Client: Which surface of the target does this minibinder cover? The target is a haloacid dehalogenase from Hypocreales, and the binder has 67 residues.

Target sequence: MTKTAIAFDLYGTLLSTESIAGELGRIYGEEHAKTIAAQARRLQLEFTWRSNSMGTYRPFDDLTRHSFRQATAEAKLPLSKDQEERIMDAYNGLDAFTDVDEGLVAVSQAPEIAPYIFSNGTMDMLTASLETSKALAESPVVFSASNVVSVDALKVFKPDPRTYLHMAKTAGMESQPERVYLVSSNPFDVMGAVAAGLSSVWVSRQDAPWLDGLGQALGIDPTAVAGGVDEAVREIIKKEGLGGR

Starting binder: MSAREREIRELRREAGRLKRRIQAYEAILARYAGGGISPAERQIILRRHEASLARLRAAERRLAELS

Predicted starting complex, target first:
């Protein structure tokens, strides 16, 4: 009997986008890898927000490709077609954060929780990541078409409210959207979820408090703050009275 | 800390993760022994369980070699 849903954000939350620095390091050396990874991520997200604001859409893999093209060009580094494909292939198998395994084990032990992947990524990107990233591929939570939710079909990106309403509908919770917890390390995603009526746990990957300036301006805060996906799941279990039984 | 001590620490951490994962697979298989998951999902869990057992045995053998 399902009481609540957890919508896990993928990039930056379950999977480290910084881990692309491994492949960037093989191409450009260690001195450039982290800078390019960070800038490509900033551009990737900005492109989604600009696309939403402009009323245009290109799929997330295409935006990701262009984010690395721009980041490497800004660094005055060459990018061959073969190198670009290597980066894109590596992006489909990013490393999971070390706390993800314990979080997914905890979810698997709470049958009252319906788990979902909820992502800007295309279904192809999500499928490849679920097959390649070790913690996801070996998870006791089985992710399939029924619980992997891509925004691609909607032709808008997070934090457009239509994405969160779609997530709540998919979980069968459209009349009580607060029963869906977004778990995300991305402040814009937490903000979008709460504004749409979902609950949220912000995962602080940098061991920082919640300092989001737009959240402060709008009076929007996450339901809870956690230091990892494992803690986020435990907080949800506690708040829903599932672990105390 | 020596390279050997570092390897022992990492193997123990991996073994711990694998044990918790294995317990989770076994709990799922027990919970749904009478049905309630699809045959496809059950087969995925069985494959992951078998793979995790093999990895745990390898980690434990390596730890024994390093002791």
């Amino acid at each position: 009997m399902t009481k609540t849903a957890i919508a896990f954000d993928l990039y930056g939350t379950l999977l480290s986008t910084e881990s692309i620095a491994g492949e960037l390091g093989r191409i450009y050396g260690e001195e450039h890898a982290k800078t390019i990874a960070a800038q490509a991520r900033r551009l990737q997200l900005e492109f989604t927000w600009r696309s939403n604001s402009m009323g245009t859409y290109r799929p997330f893999d295409d935006l990701t490709r262009h984010s690395f093209r721009q980041a490497t060009a800004e660094a005055k580094l060459p990018l061959s077609k073969d190198q670009e494909e290597r980066i894109m292939d590596a992006y489909n198998g990013l490393d999971a954060f070390t706390d993800v395994d314990e979080g997914l084990v905890a979810v698997s032990q709470a049958p009252e929780i319906a788990p979902y992947i909820f992502s800007n990524g295309t279904m192809d990107m999500l499928t490849a990541s679920l097959e390649t990233s070790k913690a996801l591929a070996e998870s006791p939570v089985v992710f399939s078409a029924s619980n992997v939710v891509s925004v691609d079909a909607l032709k808008v990106f997070k934090p457009d409210p239509r994405t969160y309403l779609h997530m709540a509908k998919t979980a069968g919770m459209e009349s009580q959207p607060e029963r869906v917890y977004l778990v995300s390390s991305n402040p814009f995603d937490v903000m979008g979820a709460v504004a749409a009526g979902l609950s949220s746990v912000w995962v602080s990957r940098q061991d920082a408090p919640w300092l989001d300036g737009l959240g402060q301006a709008l009076g929007i805060d996450p339901t809870a703050v956690a230091g990892g996906v494992d803690e986020a799941v435990r907080e949800i279990i506690k708040k829903e009275g599932l672990g105390g039984r | 800390m020596s390279a050997r001590e570092r390897e022992i620490r990492e193997l123990r951490r991996e073994a711990g993760r694998l044990k918790r994962r294995i317990q989770a697979y076994e709990a799922i298989l027990a919970r749904y022994a009478g049905g309630g998951i699809s045959p496809a999902e059950r087969q995925i869990i069985l494959r992951r369980h078998e793979a995790s057992l093999a990895r745990l045995r390898a980690a434990e053998r390596r730890l024994a070699e390093l002791s």

Consultant: Its two helices cover a patch formed by the target's helix around D101, E102, V105 and S108, another helical stretch from K134 to E138, and the following loop, S139 to V142. Charged side chains sit there beside nonpolar ones and exposed backbone. All the structures and binding changes here are computational predictions, not experimental observations.

Client: Each trial starts from the best design so far, the template. What does the substitution Y25H do?

Consultant: It is predicted to improve binding greatly, and it enters the template. On the binder's first helix, histidine does what tyrosine does, hydrogen bonding to the backbone of target E138 and resting against P140. New contacts appear elsewhere: binder R48 bonds to the backbone of target V141, while binder R17 and A51 meet target T98 and E138, respectively. The smaller ring may let the helices settle more favorably.

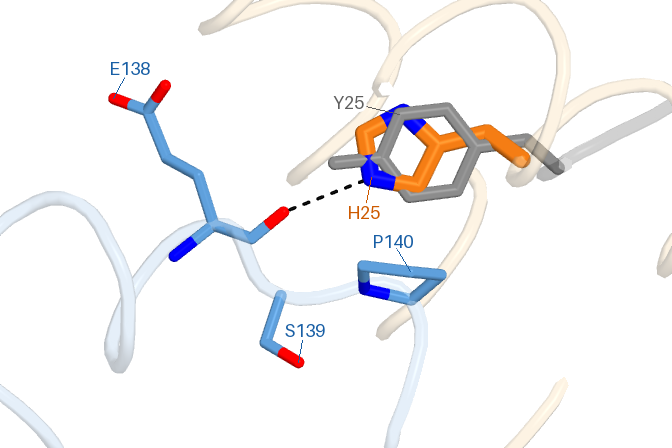
Y25H beside target E138, S139 and P140, with the old side chain in gray, the new in orange and target residues in blue. Only one of the repeated predictions is pictured each time, with dashes for its possible hydrogen bonds; only those that persist from model to model count as bonds in the text.

Client: What about R48N, on the second helix?

Consultant: This is predicted to impair binding severely. The template's arginine hydrogen bonds to the target backbone at A137, S139 and V141, whereas the variant cannot be placed reliably. Asparagine is probably too short to span those sites.

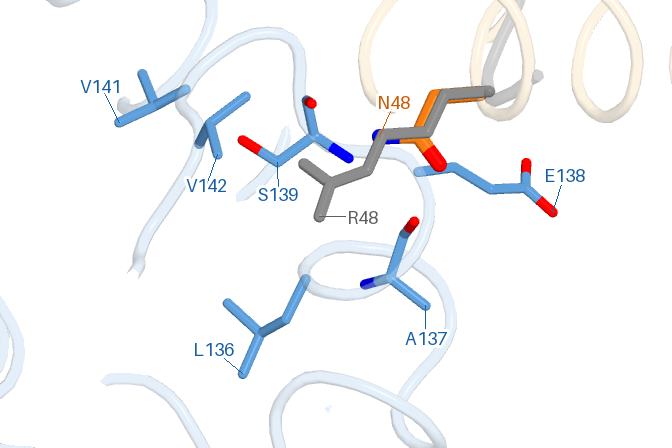
R48N, with the variant laid onto the template's pose, near target A137, E138, S139 and V141.

Client: How does I45L fare?

Consultant: It is expected to impair binding greatly. On the second helix, either side chain lies against target P140 and V142, so the local contacts do not explain the result. Elsewhere some contacts form and others vanish, including a hydrogen bond from binder S52 to target E138. Leucine's different branching may shift the fit.

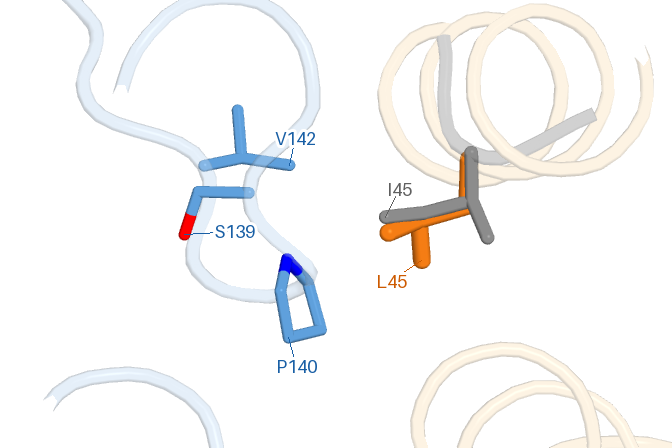
I45L beside target S139, P140 and V142.

Client: And A51E, further along that helix?

Consultant: The prediction is that it impairs binding sharply. Alanine sits against target E138, and glutamate keeps that contact while bringing two negative charges close together. Repulsion is the likely cost, and the template keeps alanine.

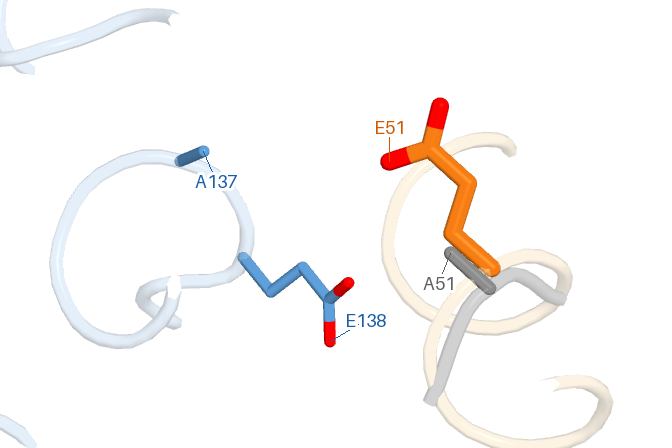
A51E next to target A137 and E138.

Client: What happens with R55K?

Consultant: It is predicted to impair binding, though less than A51E. This second-helix arginine forms a salt bridge with target E138 and touches K134 despite their like charges. Lysine keeps the bridge but loses K134, and binder R17 and A51 lose their contacts with target T98 and E138. Arginine's reach and broad tip may matter beyond its charge.

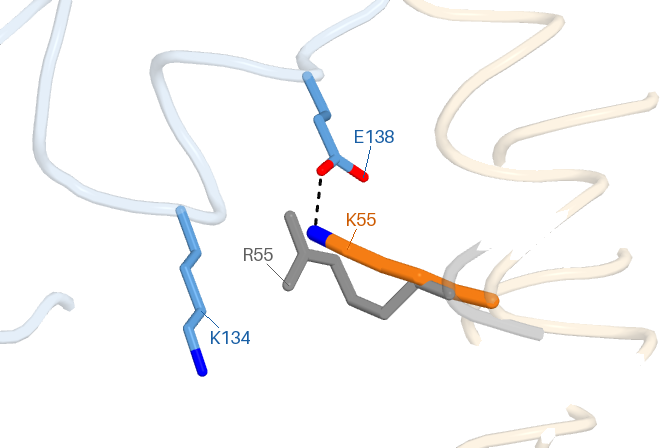
R55K with target K134 and E138.

Client: Back at binder position 48, what does R48E do?

Consultant: It is computed to impair binding severely. As with asparagine, no dependable bound arrangement emerges. Glutamate's side chain cannot donate arginine's hydrogen bonds to the target backbone, and it would put negative charge near target E138. Since neutral asparagine also fares badly, losing arginine's reach and donor groups is the simpler inference.

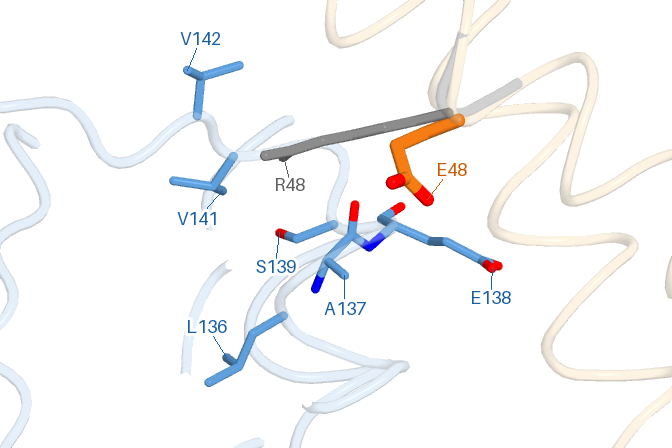
R48E, with the variant laid onto the template's pose, near target A137, E138, S139 and V141.

Client: What comes of R21Y, on the first helix?

Consultant: It is predicted to improve binding, so the template now carries R21Y+Y25H. Arginine forms salt bridges with target D101 and E138. Tyrosine instead nestles among D101, V105, A135, E138, S139 and P140, and hydrogen bonds to the backbone of A135. Nearby, binder E14 gains a salt bridge with target K134, and binder R17 moves from target T98 to K134 and A135. The broader fit seems to outweigh the lost charge pairs, including one between binder R20 and target E102.

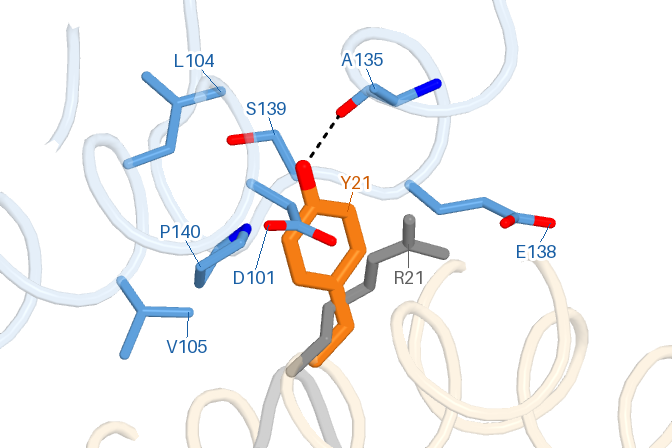
R21Y among target D101, V105, A135, E138, S139 and P140.

Client: On that template, what does R13A do?

Consultant: Predicted binding stays about the same, and the substitution is not kept. Shortening this first-helix side chain removes its contact with target T98, and the bridge from binder E14 to target K134 also goes. Neither appears to contribute much.

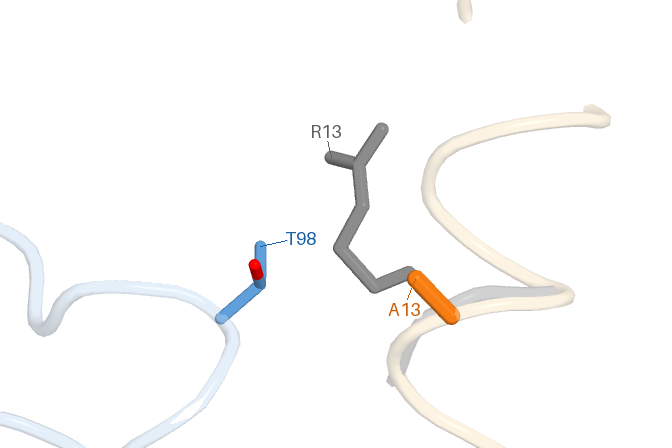
R13A near target T98.

Client: And R17L, one turn along?

Consultant: That is expected to impair binding greatly. Arginine lies along target D101, K134 and A135 and pairs with E138, while leucine reaches only D101. Binder R20 also switches its salt bridge from target D101 to E102, and binder Y21 loses touch with D101. A shorter, uncharged side chain apparently cannot connect both target helices.

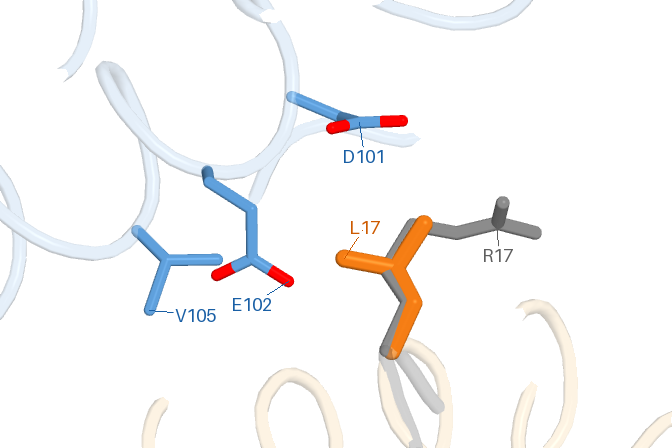
R17L, with the old binder laid onto the new pose, near target D101, E102 and V105.

Client: How does Y21W turn out?

Consultant: It is predicted to impair binding severely. Tyrosine fits between the target's helices and loop, but the tryptophan variant has no trustworthy placement. Its larger ring may not fit, and it lacks the hydroxyl that presumably bonds to target A135.

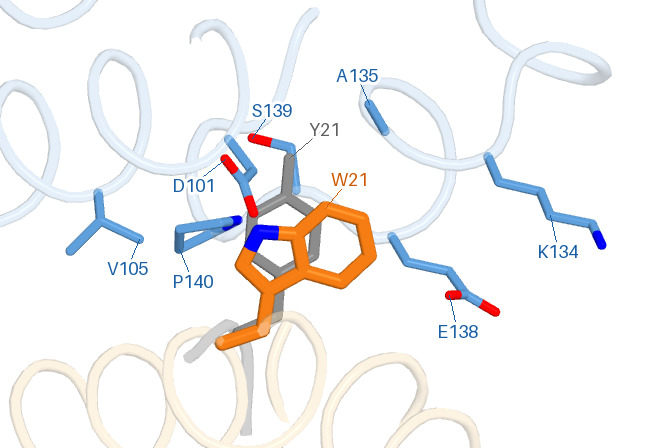
Y21W among target D101, V105, A135, E138 and P140.

Client: What is the outcome for E14W?

Consultant: As modelled, it impairs binding greatly. On the first helix, glutamate's salt bridge with target K134 gives way to tryptophan leaning on that lysine. Binder R17 also loses its contact with target K134 and its bridge to E138, suggesting that the bulky ring disturbs a useful neighbor.

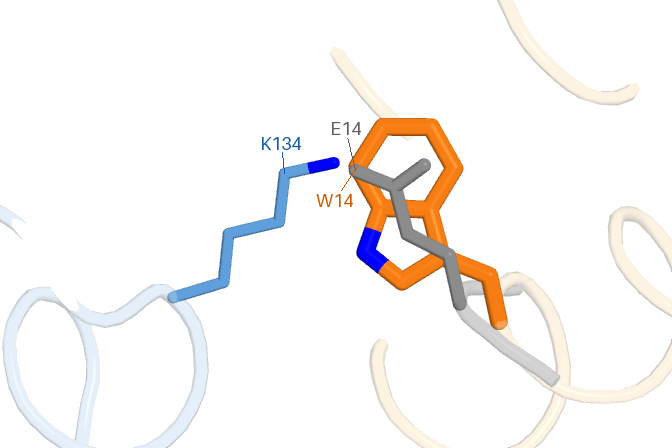
E14W beside target K134.

Client: What about R20G?

Consultant: Glycine here is predicted to impair binding heavily. Arginine pairs with target D101 and lies against E102, whereas glycine only grazes V105. Besides giving up a charge suited to that acidic patch, glycine may loosen the binder's first helix.

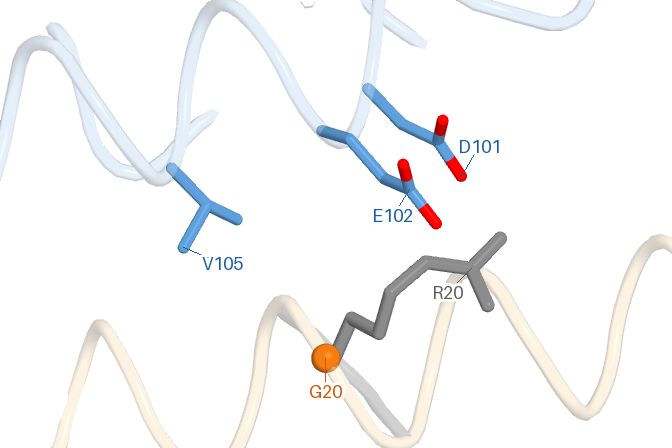
R20G near target D101, E102 and V105.

Client: On the second helix, what does S52H do?

Consultant: It is expected to impair binding severely. Serine only brushes target E138 in this template, yet with histidine the binder's position becomes uncertain. There may be too little room for a ring, although no contacts are available to confirm that.

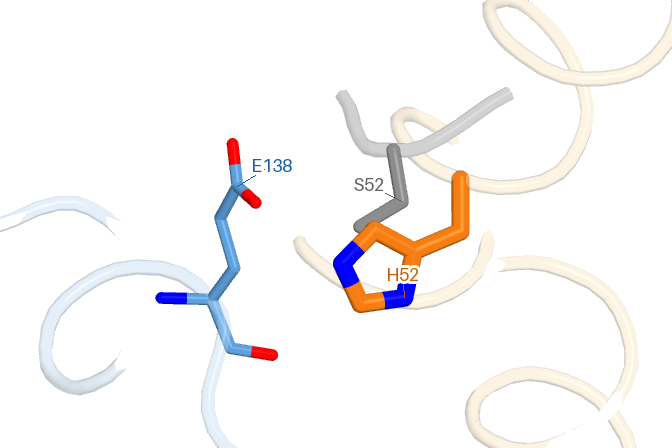
S52H next to target E138.

Client: How does E14V compare with the template?

Consultant: It leaves predicted binding essentially unchanged, and the template keeps glutamate. Valine gives up the salt bridge with target K134 and makes no lasting contact of its own. That bridge therefore looks dispensable, which points to bulk as the trouble with E14W.

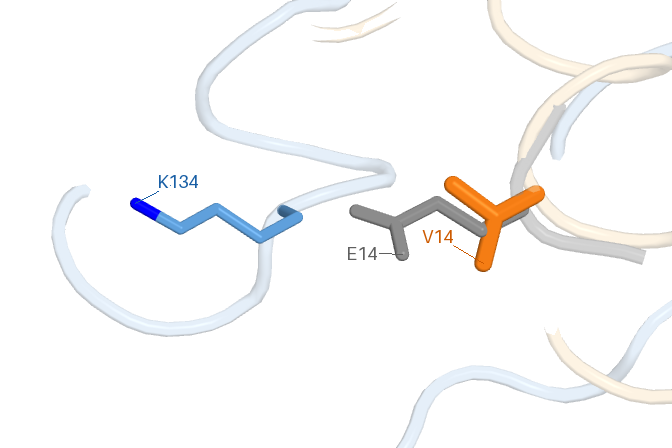
E14V beside target K134.

Client: And A24V?

Consultant: The computed effect is to impair binding greatly. This first-helix alanine tucks against target V105 and P140, and the valine variant yields no convincing complex. The extra methyl groups probably crowd a spot where the two proteins come very close.

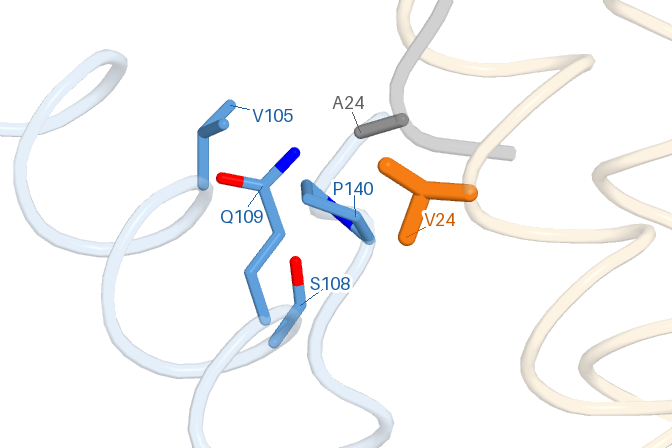
A24V with target V105, S108, Q109 and P140.

Client: What does H25F do?

Consultant: It makes little difference to predicted binding, so histidine stays. Phenylalanine loses the hydrogen bond to the backbone of target E138 but lies against S139 and P140. The backbone of binder A24 gains a bond to target Q109, while binder I28 and E41 lose contact with target P140 and V142, respectively. These gains and losses may cancel.

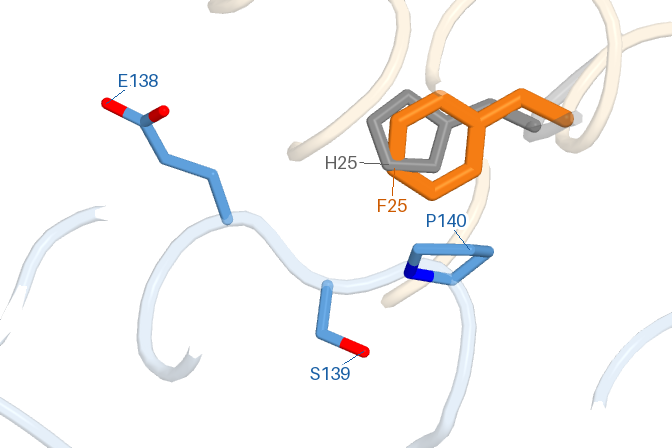
H25F beside target E138, S139 and P140.

Client: And H25Q at the same position?

Consultant: It is predicted to impair binding greatly. Glutamine keeps both the bond to the backbone of target E138 and the contact with P140, so its own contacts do not explain this, though binder I45 loses touch with target P140. Given phenylalanine's result, a flat ring may count for more than the hydrogen bond. Tyrosine, in the starting design, may simply be too long.

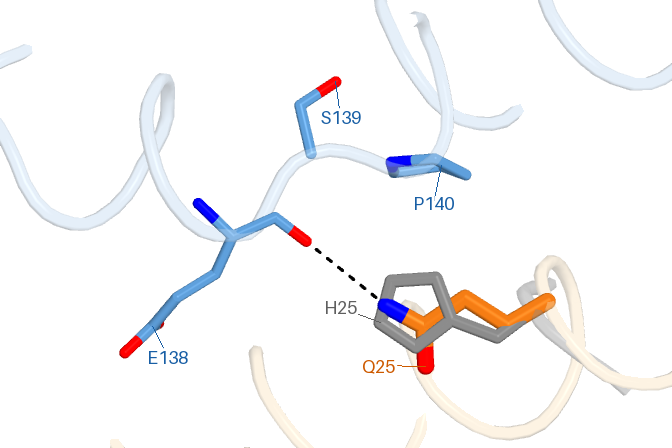
H25Q beside target E138, S139 and P140.

Client: Which design comes out best overall?

Consultant: The one carrying R21Y+Y25H, which together are predicted to improve binding greatly over the start, with a confidently modelled interface.

Final binder: MSAREREIRELRREAGRLKRYIQAHEAILARYAGGGISPAERQIILRRHEASLARLRAAERRLAELS

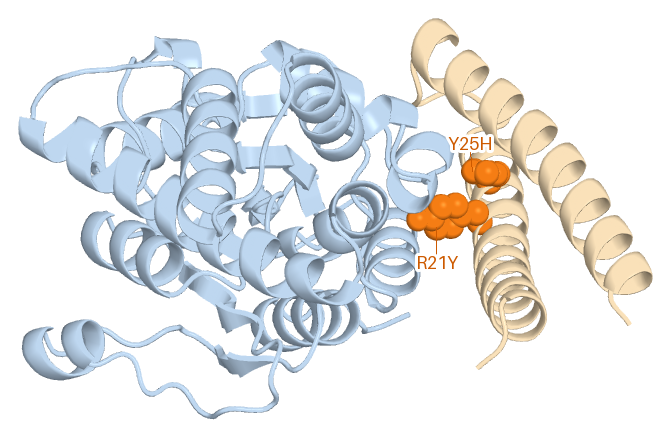
The whole final complex, with the target in pale blue, the binder in pale orange and the R21Y+Y25H side chains as orange spheres.

Client: What does this target want from a binder?

Consultant: The predictions favor a close fit around target V105 and P140. On the binder, that means tyrosine at 21 reaching the backbone of target A135, a small alanine at 24, and a compact ring, histidine or phenylalanine, at 25. Isoleucine is preferred at 45, against target P140 and V142.

Around that center, they favor binder arginines: R48 for the target's backbone at A137, S139 and V141, R17 and R55 for target E138, and R20 for target D101. Binder positions 13 and 14 look more forgiving, accepting alanine and valine, respectively.

They disfavor tryptophan at binder positions 14 and 21, added bulk at 24 and 52, and negative charge at 48 and 51. They also caution against assuming that similar contacts mean similar binding: leucine at 45, glutamine at 25 and lysine at 55 each keep their main contacts, yet each is predicted to impair it.